Mutating a nanobody against MutT4

The target is the putative mutator protein MutT4 from Eubacteriales.

Target sequence: MKRIYPTRPIVAASPMVLWSGKVLLVRRRLEPSSGMWSFPGGVIELGETARDTAAREAFEECGIKIKVCELLGNVDSIFHDEKNQVMFHYVILVFRSEYLSGDIHNCDEHEETRWMPLSATGNYKLTRTASLALNWCGAISS

Starting nanobody, numbered sequentially along the chain: QVQLQESGGGLVQPGGSLRLSCAASGTRLRYSIVGWYRQAPGKERELVASIYGKDDTHYAESVEGRFTISRDNVKNTLYLQMNSLKPEDTAMYYCRDMSSGSWGQGTQVTVSS

All structures here are predicted, and every statement about binding is computed from their interfaces rather than measured.

1. The first candidate mutates aspartate 56 to tryptophan in CDR2, and computed binding goes down sharply. In the starting design, our baseline, Asp56 lies against the target's Lys2 and Arg3 and hydrogen bonds to the Arg3 backbone. The mutant has no reliable pose to inspect, but a small acid plausibly suits this basic stretch better than a bulky, uncharged indole.

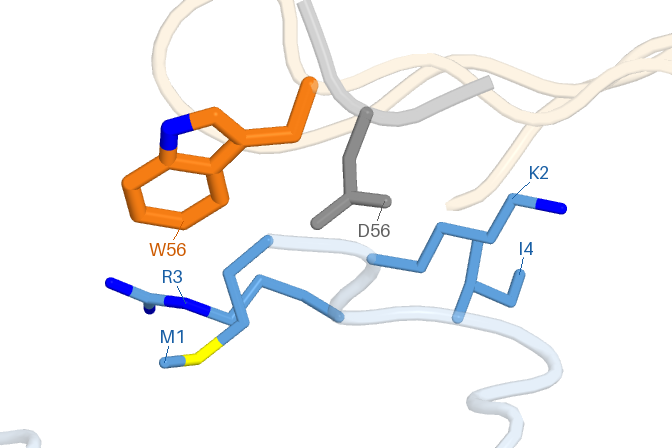
Aspartate 56 to tryptophan beside target Met1, Lys2, Arg3 and Ile4, with the old side chain gray, the new one orange and the target's residues blue. In every panel, a dashed line is a polar contact in that particular model; only those that persist from model to model count as bonds in the text.

2. Changing aspartate 56 to serine is predicted to destabilize the complex, though less severely. Again the binder cannot be placed with confidence. Serine is small and polar, so bulk alone cannot explain both losses. The likelier common cause is removal of the carboxylate, which can accept a backbone hydrogen bond and complement the nearby positive charges.

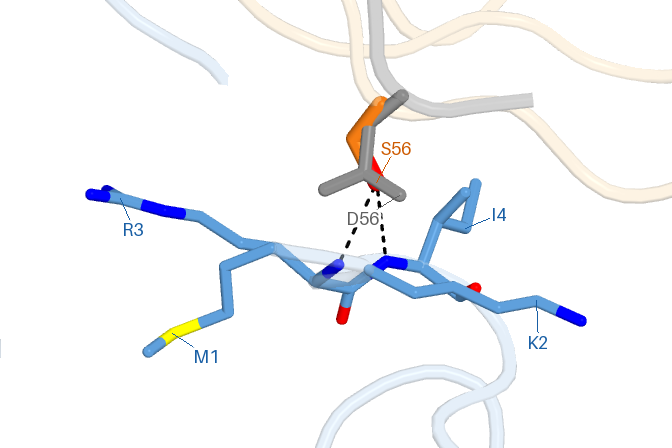
Aspartate 56 to serine, shown with target Met1, Lys2, Arg3 and Ile4.

3. This candidate pairs isoleucine 33 to tyrosine in CDR1 with tyrosine 52 to tryptophan in CDR2, and computed binding falls a long way. In the baseline, both residues rest on target Ile4, Glu31 and Phe88, while Tyr52 also touches Arg3 and hydrogen bonds to the Glu31 backbone. Enlarging two side chains that share a patch may overcrowd it, but the pose is uncertain and neither mutation can be blamed individually.

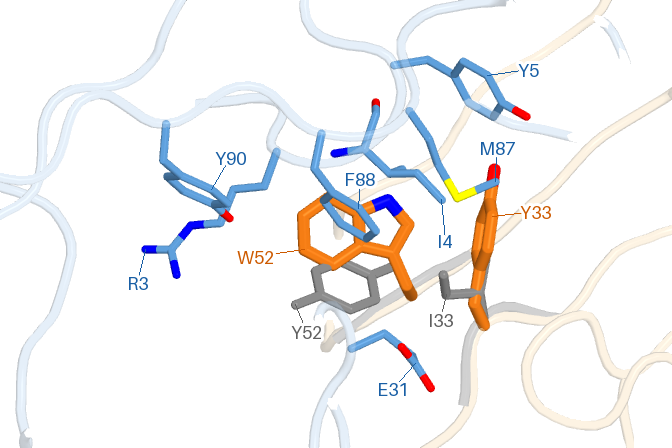
Isoleucine 33 to tyrosine and tyrosine 52 to tryptophan, overlaid on the baseline pose near target Arg3, Ile4, Glu31, Met87 and Phe88.

4. With isoleucine 33 to valine alone, computed binding goes up. Val33 keeps target Ile4 and Phe88 as neighbors and trades Glu31 for Met87, giving it more thoroughly hydrophobic surroundings. The binder's Tyr52 now also reaches target Leu30, and its framework Tyr37 packs against Glu82. Trimming a methyl group seems to let the surfaces settle together. Val33 joins the baseline.

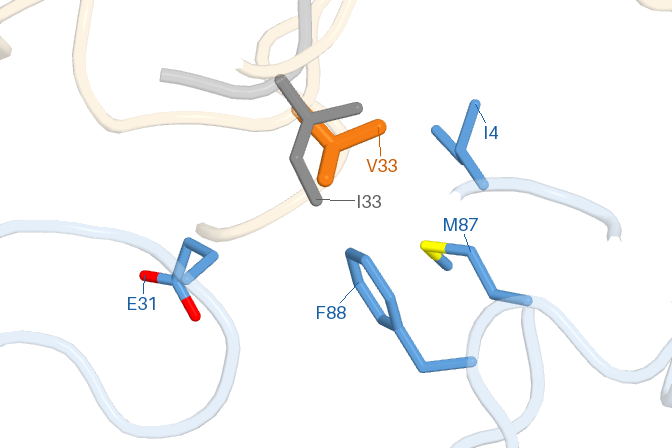
Isoleucine 33 to valine among target Ile4, Glu31, Met87 and Phe88.

5. Mutating methionine 98 to glutamine in CDR3 is predicted to stabilize the complex. Met98 simply leans on target Tyr5, whereas Gln98 hydrogen bonds to it, and the binder's His58 picks up contact with Ile4. Glutamine has a similar reach to methionine but ends in an amide, which probably makes it a better partner for the polar part of a tyrosine. The baseline now carries Val33 and Gln98.

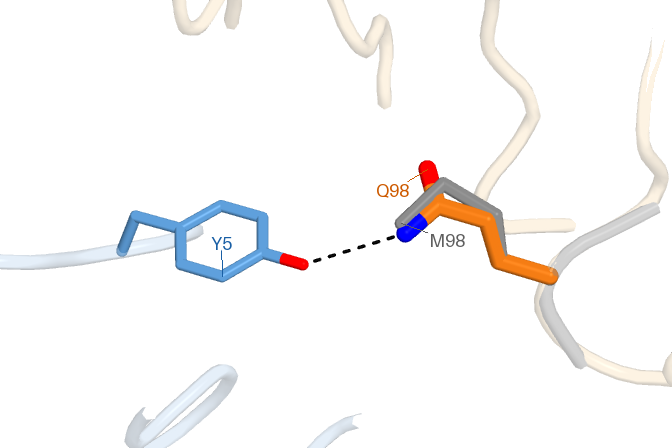
Methionine 98 to glutamine next to target Tyr5.

6. Serine 32 to tyrosine in CDR1, together with histidine 58 to aspartate in CDR2, sends computed binding far down. Ser32 only grazes target Glu31, while His58 hydrogen bonds to Lys2 and lies against Lys2, Ile4 and Tyr5. No dependable pose emerges for the mutant. Losing the imidazole's packing could be responsible, as could forcing a large ring into position 32.

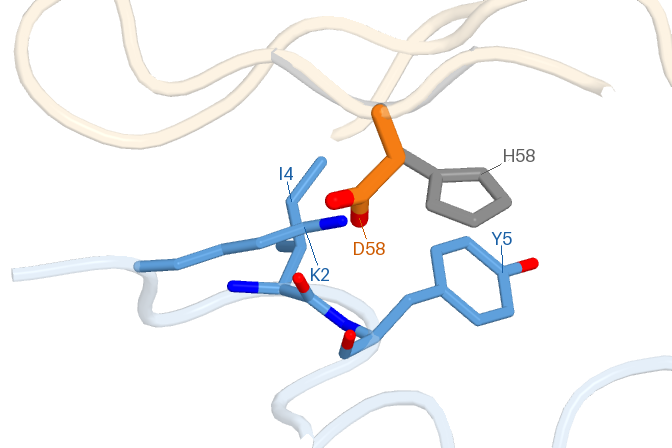
Histidine 58 to aspartate, overlaid on the baseline pose with target Lys2, Ile4, Tyr5 and Pro6.

7. Next come tyrosine 31 to serine in CDR1 and glutamine 98 to glycine, a pair predicted to destabilize the complex greatly. In the current baseline, Tyr31 covers target Arg29 and Leu30, hydrogen bonds to Arg29 and makes a main-chain hydrogen bond with Glu31. Serine lacks the ring for that packing, and glycine cannot replace the Gln98 side chain's bond to target Tyr5. Either loss could matter, and the resulting pose is too uncertain to say more.

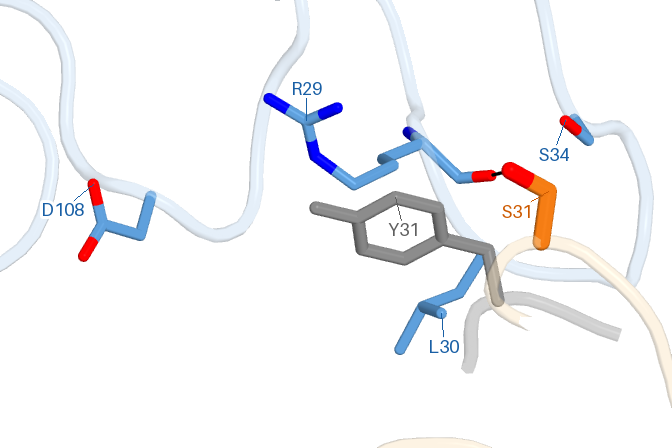
Tyrosine 31 to serine, shown with target Arg29, Leu30, Ser34 and Asp108.

8. Computed binding drops steeply when the candidate changes tyrosine 52 to isoleucine. Ile52 still touches target Ile4, Leu30, Glu31 and Phe88, but the contact with Arg3 and the hydrogen bond to the Glu31 backbone disappear. The binder's Asp56 also stops packing on Lys2, and His58 on Ile4, although Val33 gains Glu31. Hydrophobicity alone appears insufficient here: tyrosine offers a long, flat ring with a hydrogen-bonding tip.

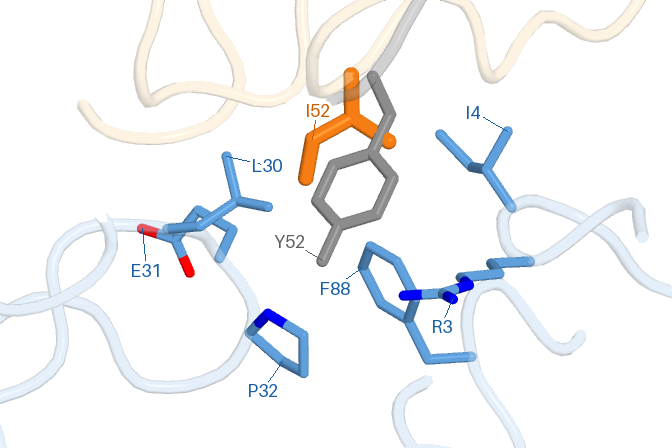
Tyrosine 52 to isoleucine amid target Arg3, Ile4, Leu30, Glu31, Pro32 and Phe88.

9. Serine 50 to leucine, in CDR2, is predicted to be strongly destabilizing. Locally it looks attractive, since Ser50 hardly reaches target Ile4 and Tyr5 while Leu50 packs against both, and the binder's Ser99 gains a hydrogen bond to Glu31. However, Tyr31 loses its hydrogen bonds to target Arg29 and Glu31, and Val33 comes away from Met87. The added bulk may shift the binder enough to pull CDR1 out of position.

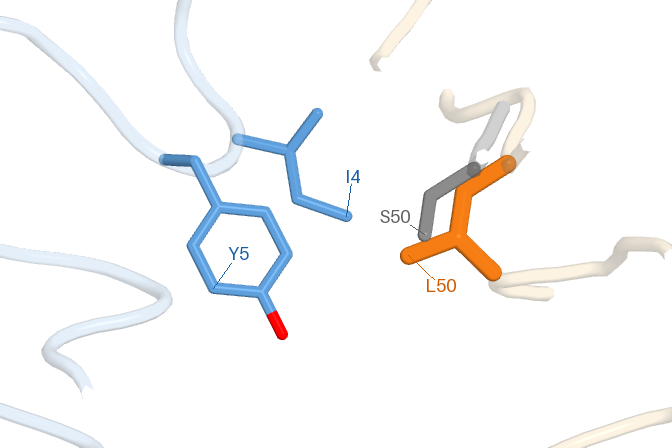
Serine 50 to leucine facing target Ile4 and Tyr5.

10. The candidate combining arginine 30 to leucine in CDR1 with isoleucine 51 to lysine in CDR2 shows a large fall in computed binding. Arg30 forms a salt bridge with target Asp108, whereas its replacement only brushes target Leu30. Ile51 has a marginal contact with Ile4, and Lys51 finds no consistent partner. The binder's Tyr37 and Asp56 also lose packing on Glu82 and Lys2, respectively. Ser99 gains a hydrogen bond to Glu31, and Arg28 no longer sits near the like-charged target Arg29, but this does not compensate. The broken salt bridge is a reasonable suspect, though lysine could also disturb the usually inward-facing position 51.

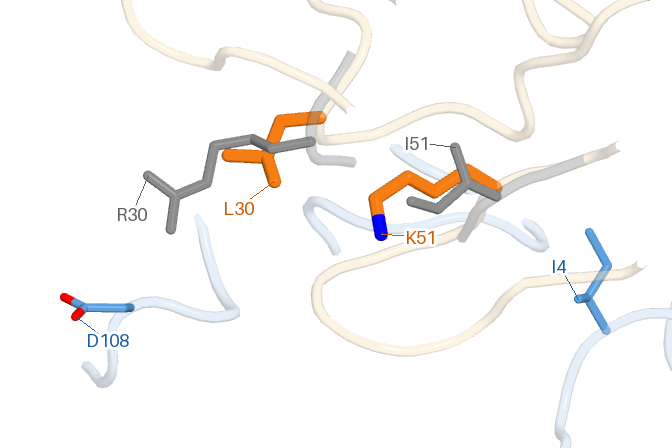
Arginine 30 to leucine and isoleucine 51 to lysine, with target Ile4 and Asp108.

11. Aspartate 56 to phenylalanine, with serine 99 to histidine in CDR3, lowers computed binding heavily. In this baseline Asp56 hydrogen bonds to the backbone of both target Arg3 and Ile4, and Ser99 touches Glu31. The mutant's placement is unreliable. Phenylalanine's side chain cannot make those bonds, which fits the earlier losses at position 56, but the contribution of His99 is unknown.

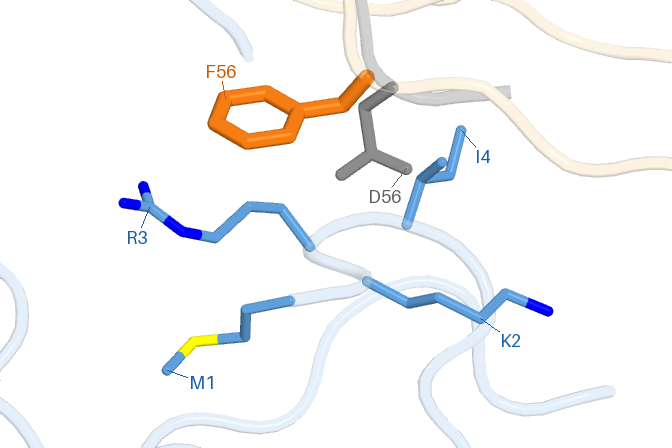
Aspartate 56 to phenylalanine alongside target Met1, Lys2, Arg3 and Ile4.

12. Mutating valine 33 to methionine and tyrosine 52 to phenylalanine is predicted to destabilize the complex by a wide margin, leaving no trustworthy pose. Phenylalanine keeps the ring but lacks the hydroxyl that presumably bonds to the target's Glu31 backbone. Methionine puts a longer chain where valine fits against Ile4, Met87 and Phe88. Both explanations agree with earlier candidates, and this pair cannot distinguish them.

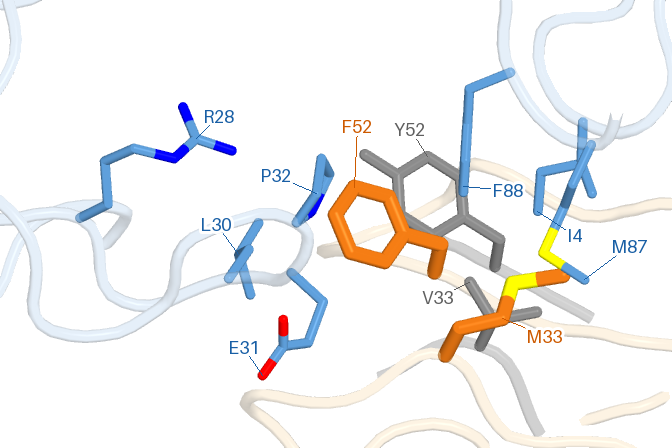
Valine 33 to methionine and tyrosine 52 to phenylalanine near target Ile4, Leu30, Glu31, Met87 and Phe88.

13. Histidine 58 to glutamate takes computed binding down sharply. An acid might seem a natural partner for target Lys2, but His58 already hydrogen bonds to that residue while packing against Ile4 and Tyr5, and the mutant gives no convincing pose. Together with the aspartate candidate, this suggests that the site prefers a ring to another negative charge close to the binder's Asp56.

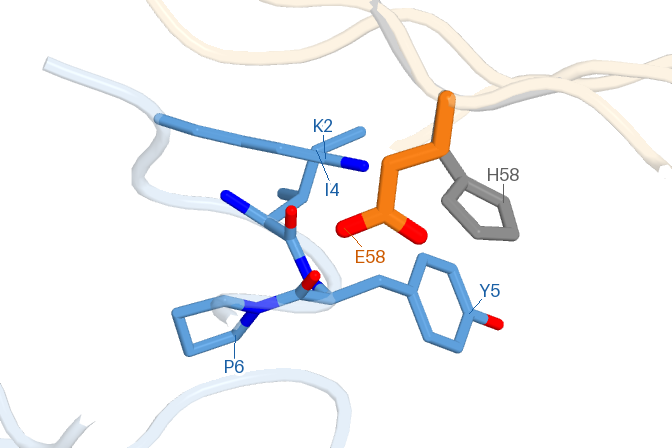
Histidine 58 to glutamate, overlaid on the baseline pose with target Lys2, Ile4, Tyr5 and Pro6.

14. With tyrosine 31 to tryptophan and serine 99 to isoleucine, computed binding goes up. Trp31 gives up tyrosine's hydrogen bond to target Arg29 but keeps the packing on Arg29 and Leu30 and the main-chain bond with Glu31, and it extends onto Asp108 and Glu109. Ile99 touches Glu31, as serine does. Elsewhere, the binder's Arg28 is no longer near target Arg29, and Arg45 loses a backbone hydrogen bond to Lys83. The indole's broader coverage is a plausible source of the gain, although neither mutation is tested alone. Both enter the baseline.

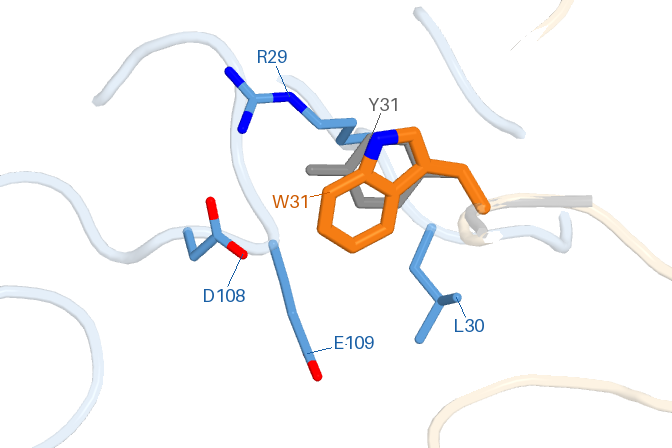
Tyrosine 31 to tryptophan against target Arg29, Leu30, Asp108 and Glu109.

15. Valine 33 to isoleucine plus serine 50 to valine is predicted to destabilize the complex substantially. Val50 packs against target Ile4 and Tyr5, while Ile33 keeps Met87 and Phe88 but loses Ile4. The binder's Arg45 recovers its bond to Lys83, yet Arg30 and Trp31 both lose Asp108, and Tyr37 loses its hydrogen bond to Glu82. As with leucine at position 50, extra bulk near Ile4 seems to cost contacts farther away, though the reversal at position 33 may share the blame.

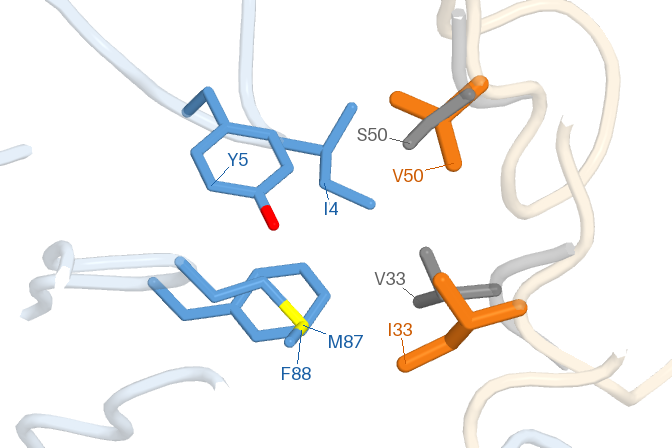
Valine 33 to isoleucine and serine 50 to valine, with target Ile4, Tyr5, Met87 and Phe88.

The best design overall is candidate 14, which carries Trp31, Val33, Gln98 and Ile99. Its computed binding is far above that of the starting design, and its interface is predicted with confidence.

Final sequence: QVQLQESGGGLVQPGGSLRLSCAASGTRLRWSVVGWYRQAPGKERELVASIYGKDDTHYAESVEGRFTISRDNVKNTLYLQMNSLKPEDTAMYYCRDQISGSWGQGTQVTVSS

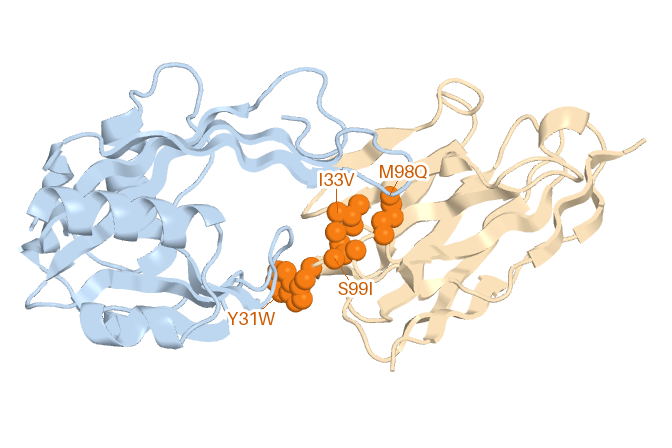
The whole final complex, with the target pale blue, the binder pale orange and side chains that differ from the start as orange spheres.

For this target, the predictions favor a compact hydrophobic residue at binder position 33, against Ile4, Met87 and Phe88, beside a tyrosine at 52 that both packs and hydrogen bonds to the Glu31 backbone. The target's N-terminal stretch is best served by aspartate at 56, histidine at 58 and glutamine at 98, with framework Leu47 also resting on Tyr5. A large aromatic at 31 covers the target's Arg29, Leu30, Asp108 and Glu109, and isoleucine is accommodated at 99. The favored design also keeps salt bridges from binder Arg30, Glu44 and Arg96 to target Asp108, Lys83 and Glu82, respectively, with binder Tyr37 hydrogen bonding to Glu82 as well.

The predictions argue against replacing Tyr52 or Asp56, putting an acid at 58, or enlarging the side chains at 33 and 50. Around the target's Ile4, filling an apparent gap tends to cost more elsewhere than it gains locally.